Substitutions in an antibody Fv against an Arthrobacter dodecin domain-containing protein

The surface covered by this antibody Fv consisted of one face of a helix and a neighboring loop running into a strand. The helix offered polar side chains beside a hydrophobic patch, while the loop and strand exposed backbone groups for hydrogen bonding. The target was a dodecin domain-containing protein from Arthrobacter.

Target sequence: MTQHRSAFSLTVTAPSGQPPESEIDQAVQTAITEALKEGTQGIKVTRHDYATFTVELAEDVTFGTTLEIDLVEHGHTKRR

Starting Fv: VH: EVQLQESGPSLVKPSQTLSLTCSVTGDSSPYDIVNWIRKFPGNKLEYMGYITPNDPPSYNPSLESRISITRDTSKNQYYLQLNSVTTEDTATYFCARYDFYSSELYWGQGTTLTVSS VL: QAVVTQESALTTSPGETVTLTCRSSTGAIKTRQGVNWVQEKPDHLFTGLIGGTSNPIPGVPARFSGSLIGDKAALTITGAQTEDEAIYFCALFFRGQWVFGGGTKLTVL

The two are predicted to dock like this:
């Protein structure tokens, strides 16, 4: 077996000009529940632009951890 | 600083229901998973179940028929109920907070329960 | 169900490096699986050490590190101290639940 795919992804869009902290928190809470079902994926939070984030399960993130990626600033250091 | 404290009875008779409370003080995280774990005489640890702030609990299948985990978010308290206890439920019971975002794990001090006629 | 196996006891000396291991009956522990390590000292004092296989928990002394070695997860104490005498447990998440090992009693003489 050489490949797995993420089945879980949520997109969070900020209202005009405001960071969507509580919406991101809720998306991460939902991702945690999904991650706990299988225990094979961690959480990846990606900022695509000022207003758009995705929260997804990812096999390249260790279960029990969360990685933040900020594409507005050309990537982000891994969360340890 | 996050602290967890378990409270409840120290002695329960067989067939009764055990009820324990976990009180969490300090800043909470919206990503907290609160776990219930027990340690038997002889150093064996058993994971009992968990609950997250927004989701239903999940239980160890070996306990599923008699366990209930609930919470009161306004009090930052978590509750364990174990029905129909036997002497095999004698253990020290812990709640432990795992932050799935930061990977931080904090344990309570534990509370010892003896089940005896 | 899954069985997690640890050394029952290990002895080391202050200043030495010691490695504790954690093995799963279900197969090799993979990079994507998160392994947690916890320390128990007398009076039921449990302290989380490592989450996500290799991520130190804030406040944990730098001498503690986690890794994978071959098919096992490992907790390494580089430069053991007498205060590290304790029981160490690992935990794996398998089929919706955490499974603990039997614990390793580390003696520091």
């Amino acid at each position: 077996m050489t490949q797995h795919r993420s089945a879980f992804s949520l997109t969070v869009t900020a209202p005009s000009g405001q960071p969507p902290e509580s919406e991101i928190d809720q998306a991460v809470q939902t991702a945690i529940t999904e991650a706990l079902k299988e225990g094979t994926q961690g959480i990846k939070v990606t900022r695509h632009d000022y207003a758009t984030f995705t929260v997804e399960l990812a096999e390249d993130v260790t279960f029990g951890t969360t990685l933040e990626i900020d594409l507005v600033e050309h990537g982000h250091t891994k969360r340890r | 600083e996050v602290q967890l404290q378990e409270s409840g009875p120290s002695l329960v008779k067989p067939s009764q229901t055990l009820s324990l409370t976990c009180s969490v003080t300090g800043d909470s995280s919206p990503y907290d998973i609160v776990n219930w774990i027990r340690k038997f005489p002889g150093n064996k640890l058993e994971y009992m179940g968990y609950i997250t702030p927004n989701d239903p609990p999940s239980y160890n299948p070996s306990l599923e028929s008699r366990i209930s985990i609930t919470r009161d978010t306004s009090k930052n308290q978590y509750y364990l109920q174990l029905n129909s206890v036997t002497t095999e439920d004698t253990a020290t019971y812990f709640c432990a907070r795992y932050d799935f975002y930061s990977s931080e794990l904090y344990w309570g001090q534990g509370t010892t329960l003896t089940v005896s006629s | 169900q899954a069985v997690v196996t640890q050394e029952s006891a290990l002895t080391t000396s202050p200043g030495e490096t010691v490695t504790l291991t954690c093995r799963s009956s279900t197969g090799a522990i993979k990079t994507r699986q998160g392994v947690n390590w916890v320390q128990e000292k007398p009076d039921h004092l449990f302290t989380g050490l490592i989450g996500g296989t290799s991520n130190p928990i804030p406040g944990v002394p730098a001498r503690f590190s986690g890794s994978l070695i071959g098919d096992k997860a490992a907790l390494t104490i580089t430069g053991a101290q007498t205060e590290d005498e304790a029981i160490y447990f690992c935990a794996l998440f398998f089929r919706g639940q955490w499974v603990f090992g039997g614990g390793t009693k580390l003696t520091v003489l």

All structures and binding outcomes here were predicted by computer, not measured. Binder residues are marked heavy or light and numbered sequentially along each chain, rather than by an antibody scheme. Each mutant was made from, and compared with, the best design so far, called the template.

Light T31S, in CDR-L1, ranked about level with the template. Threonine and serine both hydrogen bonded to target Thr62 through their backbone, so the missing methyl group probably mattered little. The substitution was not kept.

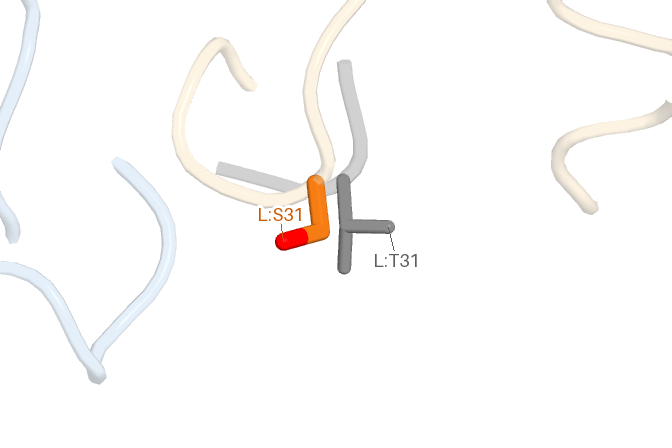
Light T31S is shown with no target residue near enough to draw, in the close-up colors of gray for the old side chain, orange for the new and blue for the target. These views use one predicted model apiece and draw its polar contacts as dashes; the text goes by what most predictions agree on, which may be fewer bonds.

Heavy P53K, in CDR-H2, was predicted to boost binding and became the template. Lysine, like proline, only grazed target Gln29. Nearby, heavy Pro30 traded its backbone hydrogen bond to that glutamine for packing, and heavy Tyr31 lost a hydrogen bond to target Asp25. These contacts did not explain the gain.

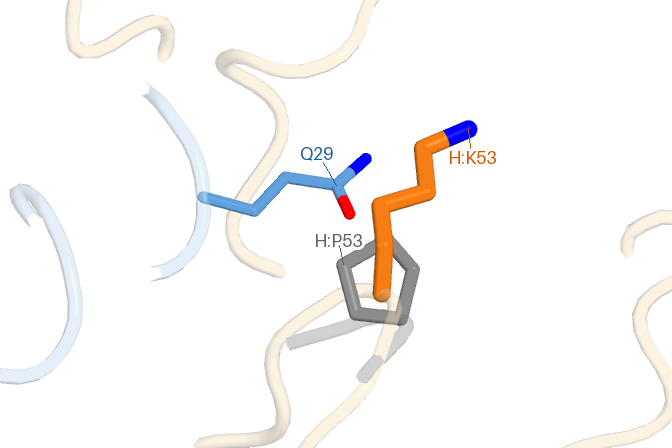
Heavy P53K is shown with target Gln29.

Heavy N54E, at the adjacent position, ranked lower and was dropped. Asparagine had hydrogen bonded to Gln29 on the target helix, whereas glutamate only rested against it. Heavy Pro30 and Tyr31 recovered their earlier hydrogen bonds without rescuing the mutant. A longer, charged side chain may have suited this spot less than a compact amide.

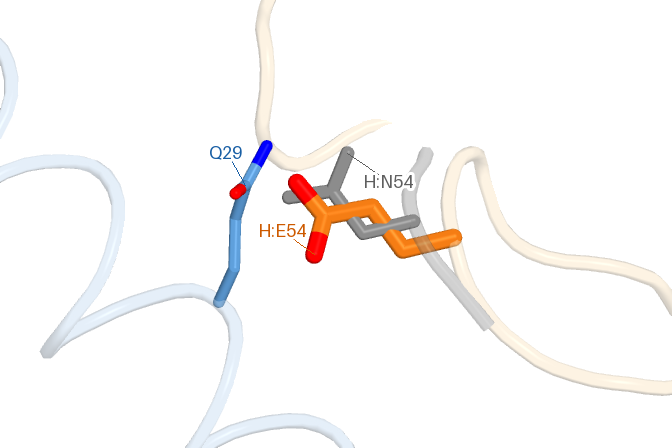
Heavy N54E is shown with target Gln29.

Heavy F100V, in CDR-H3, was predicted to diminish binding. Phenylalanine had nestled among target Ile32, Ala35, Ile43, Phe63 and Gly64, with a hydrogen bond from its backbone to target Thr66. Valine retained only the contact with target Ile32. Although hydrophobic, it was probably too short to bridge helix and loop, and phenylalanine stayed.

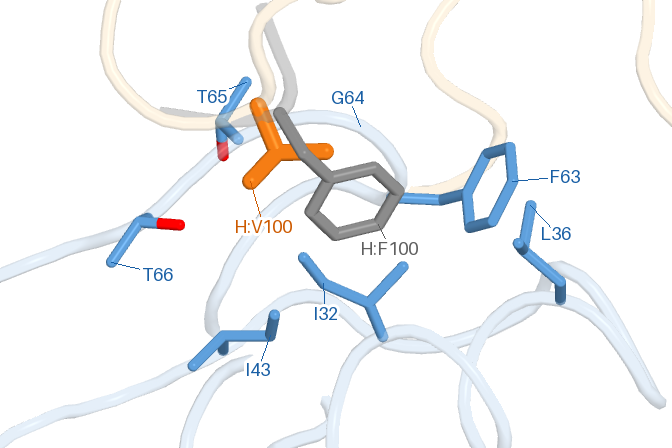
Heavy F100V is shown among target Ile32, Leu36, Ile43, Phe63, Gly64 and Thr66.

With heavy S103T, also in CDR-H3, the ranking hardly moved, and the template stood. Serine had lain against target Gly64 and shared a backbone hydrogen bond with it. Threonine instead leaned on target Thr65, apparently a roughly even exchange.

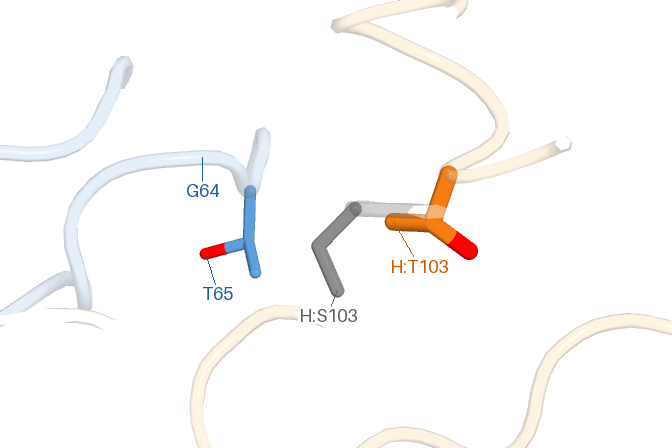
Heavy S103T is shown beside target Gly64 and Thr65.

The heavy F100Y mutant ranked below the template and was set aside. Tyrosine kept the ring's packing partners, added target Thr65 and hydrogen bonded to the backbone of target Gln41 and Gly64, but the bond to target Thr66 disappeared. A buried hydroxyl needs room and must shed its water, costs that may have outweighed the new bonds in this largely hydrophobic pocket.

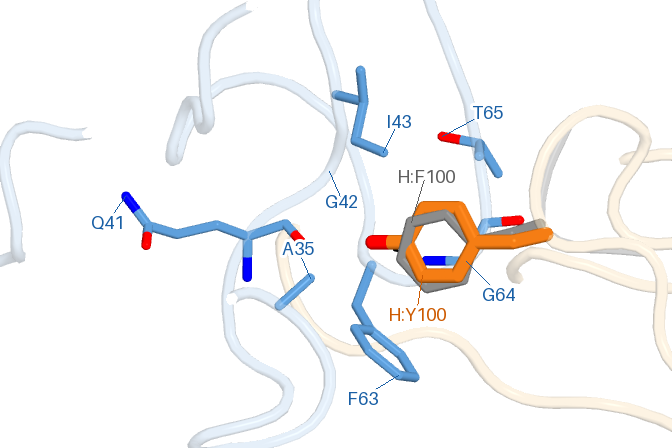
Heavy F100Y is shown among target Ala35, Gln41, Ile43, Phe63, Gly64 and Thr65.

Light F93W, in CDR-L3, ranked higher and joined heavy P53K in the template. Phenylalanine had touched target Leu36, Gly39 and Phe63. Tryptophan gave up the glycine contact, kept the others and hydrogen bonded to the backbone of target Leu36. Its indole NH, a donor that phenylalanine lacks, plausibly helped by reaching a carbonyl near the helix end. The gain came despite light Thr31 losing its bond to target Thr62.

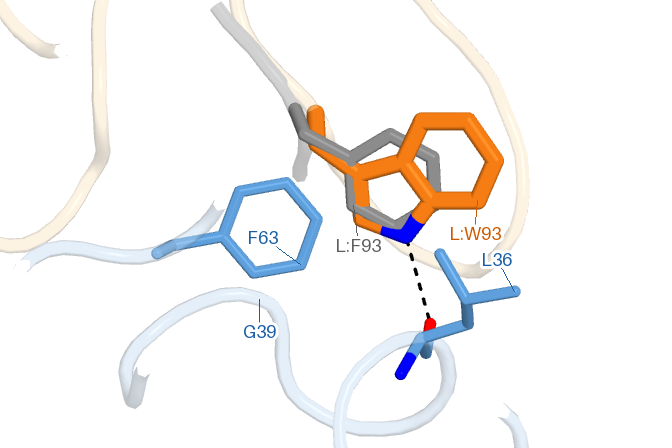
Light F93W is shown with target Leu36, Gly39 and Phe63.

For heavy Y101W, in CDR-H3, the prediction was diminished binding, so tyrosine remained. Both rings lay against Thr66 and Glu68 on the target strand, and tryptophan also reached target Val28. However, the backbone-to-backbone hydrogen bond with target Thr66 was lost, suggesting that the larger ring disturbed the loop's alignment with the strand.

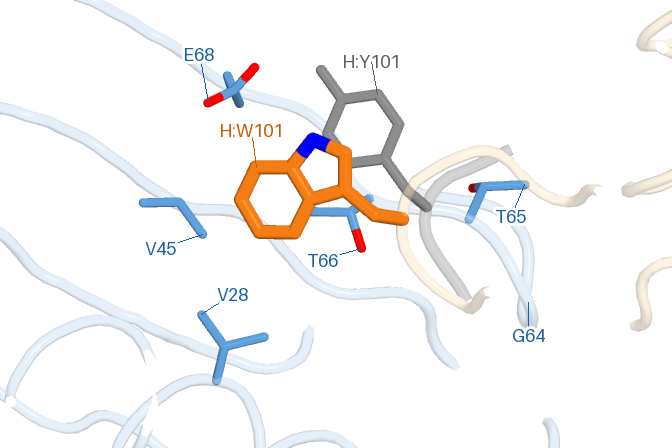
Heavy Y101W is shown with target residues including Val28, Thr66 and Glu68.

Heavy S103V left predicted binding essentially unchanged and was not adopted. Like threonine, valine exchanged serine's contacts with target Gly64 for packing against target Thr65. Neither the hydroxyl nor that backbone hydrogen bond seemed essential.

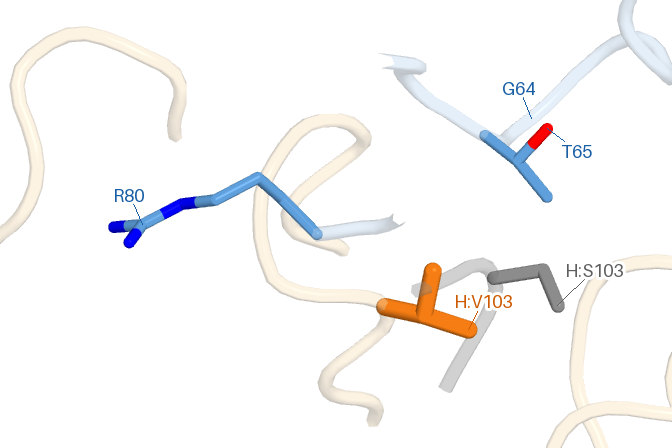
Heavy S103V is shown with target Gly64, Thr65 and Arg80.

Heavy S103F ranked lower, leaving serine in place. Phenylalanine also shifted contact from target Gly64 to Thr65, so that shift alone could not account for the decline. Since threonine and valine had been tolerated, the ring's bulk was the likelier cause.

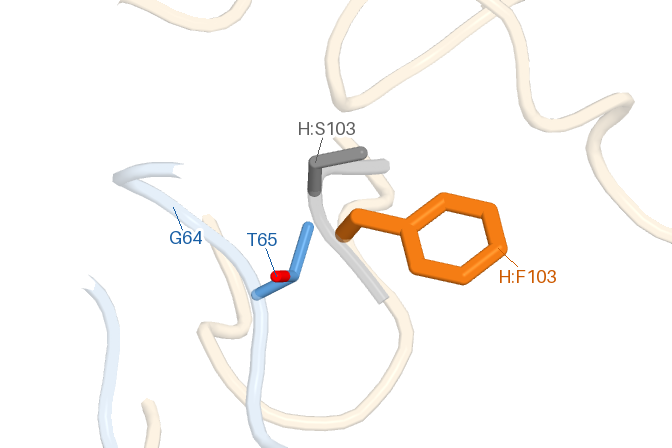
Heavy S103F is shown beside target Gly64 and Thr65.

Light Q33W, in CDR-L1, made no clear difference to the ranking and was not retained. Glutamine had only brushed target Gly39 and Phe63, and tryptophan was similarly loose against these and target Thr40. The extra hydrophobic surface apparently found nothing to settle on.

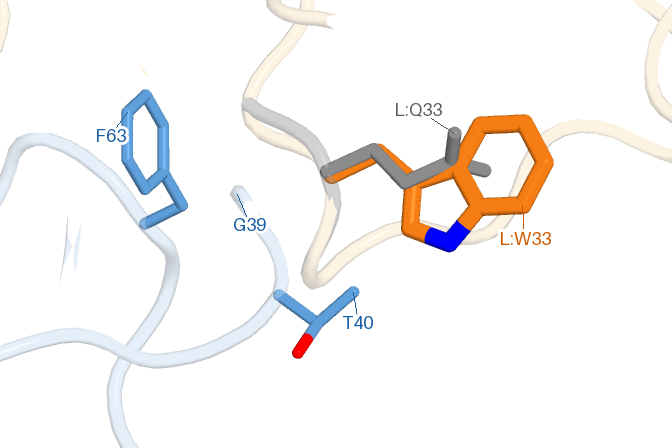
Light Q33W is shown near target Gly39, Thr40 and Phe63.

Heavy N54H was predicted to diminish binding and was discarded. In this template asparagine simply rested against target Gln29; histidine did so too and added a hydrogen bond, while light Trp98 lost contact with target Phe63. Taken with the glutamate result, this suggested that asparagine's compact size mattered more than bonding to the glutamine.

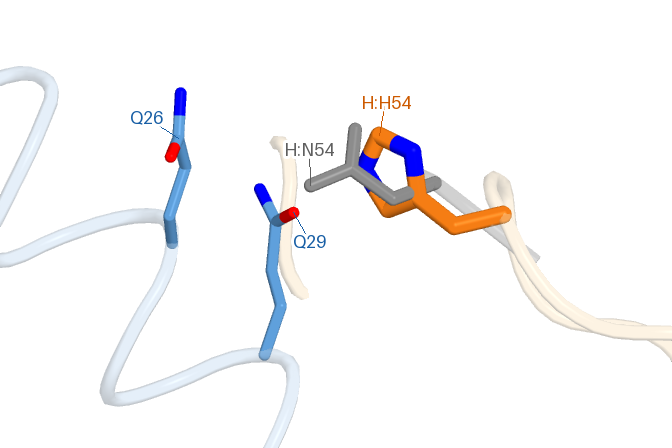
Heavy N54H is shown with target Gln26 and Gln29.

Light G34Y, in CDR-L1, ranked far lower, and glycine was kept. Glycine had scarcely met target Thr62 and Phe63, whereas tyrosine pressed against target Phe63 and Gly64. Although new hydrogen bonds appeared elsewhere, light Arg32 lost its backbone bond with target Phe63 and its contact with target Thr40, and light Trp98 also left target Phe63. The ring probably crowded a closely fitted region.

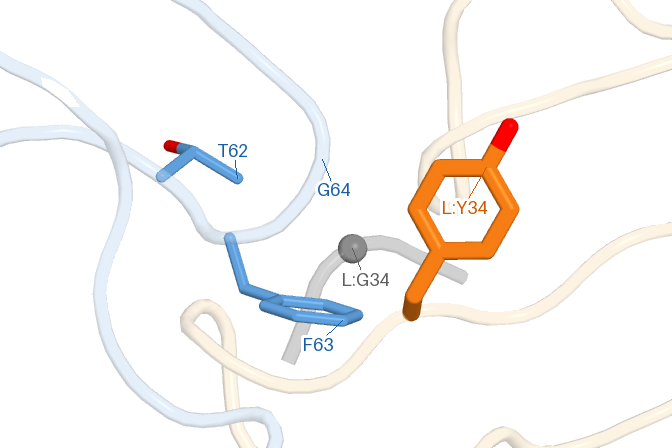
Light G34Y is shown with target Thr62, Phe63 and Gly64.

Heavy F100E was predicted to diminish binding greatly and was rejected. No reliable bound arrangement emerged, so glutamate's contacts could not be assigned. Placing a charge where phenylalanine had sat among target Ile32, Ile43 and Phe63 would be expected to sacrifice packing and make burial costly.

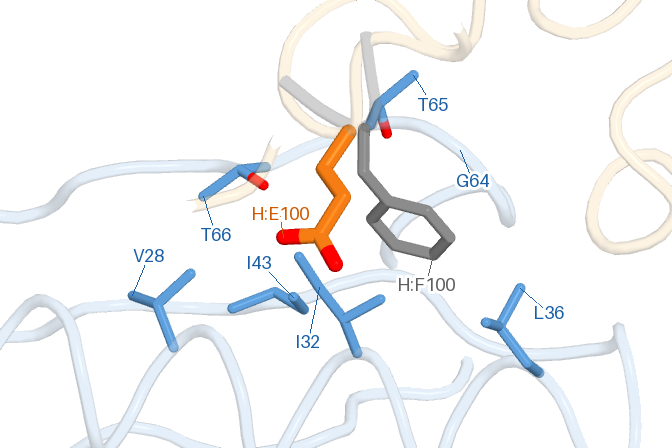
Heavy F100E is laid onto the earlier design's pose, near target Val28, Ile32, Leu36, Ile43, Gly64 and Thr66.

The light G52Y mutant, altered in CDR-L2, ranked far below the template and went no further. Glycine had only skimmed target Thr62, while tyrosine packed against target Thr62 and Thr65. Light Arg32 switched from target Thr40 to Glu59, and light Trp98 lost target Phe63. Here too, bulk in place of glycine may have displaced neighbors or strained the backbone.

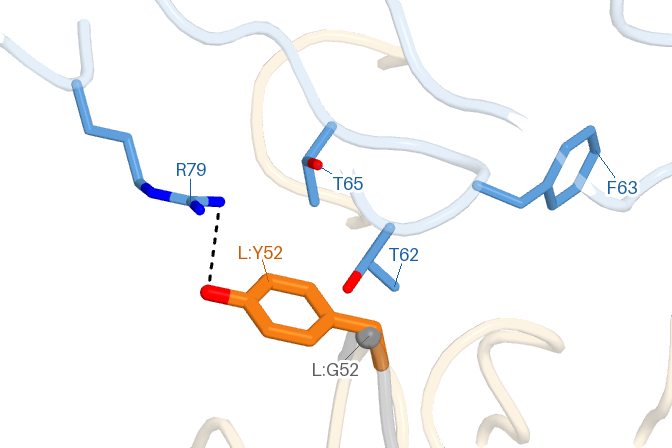
Light G52Y is shown with target Thr62, Phe63, Thr65 and Arg79.

Light G96N, in CDR-L3, ranked higher and was carried forward. Glycine had made only glancing contact with target Leu36, but asparagine formed a backbone-to-backbone hydrogen bond with it. The side chain may therefore have helped indirectly, by favoring a suitable loop shape. Light Trp98 again lost target Phe63, so that loss alone was unlikely to explain the earlier declines.

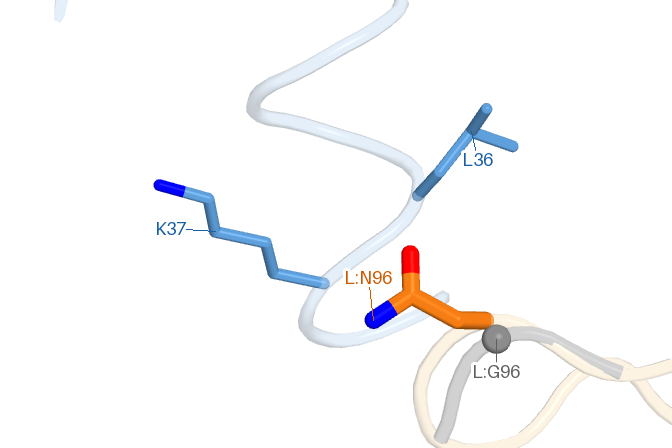
Light G96N is shown beside target Leu36 and Lys37.

The best design combined heavy P53K with light F93W/G96N and ranked far higher than the starting Fv.

Final Fv: VH: EVQLQESGPSLVKPSQTLSLTCSVTGDSSPYDIVNWIRKFPGNKLEYMGYITKNDPPSYNPSLESRISITRDTSKNQYYLQLNSVTTEDTATYFCARYDFYSSELYWGQGTTLTVSS VL: QAVVTQESALTTSPGETVTLTCRSSTGAIKTRQGVNWVQEKPDHLFTGLIGGTSNPIPGVPARFSGSLIGDKAALTITGAQTEDEAIYFCALWFRNQWVFGGGTKLTVL

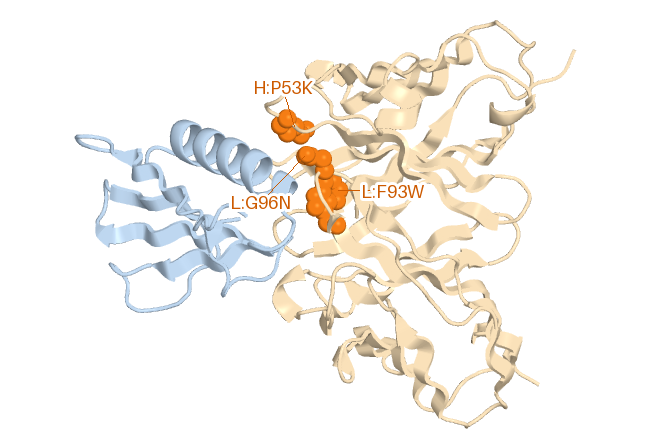
The whole final complex is shown with the target in pale blue, the binder in pale orange and side chains that differ from the start as orange spheres.

Against this target, the predictions favored a hydrophobic center edged by backbone hydrogen bonds. Heavy position 100 did best with phenylalanine between the target's helix and loop, and heavy 101 with tyrosine, its backbone paired with target Thr66. Light 93 favored tryptophan, which both packed against and bonded to target Leu36, and light 96 favored asparagine, whose backbone engaged the same residue. Heavy 54 preferred compact asparagine, and heavy 53 preferred lysine to proline for reasons that stayed unclear. Heavy Ile33 and Tyr50 on the target's hydrophobic patch, and light Arg32 along its loop, also supported the modelled interface but were never varied.

The predictions tolerated small side chains at heavy 103 and the substitutions tried at light 31 and 33. They disfavored a shorter, hydroxyl-bearing or acidic residue at heavy 100, larger side chains at heavy 54 and 101, a ring at heavy 103, and tyrosine's bulk in place of light Gly34 or Gly52, even where such changes added contacts.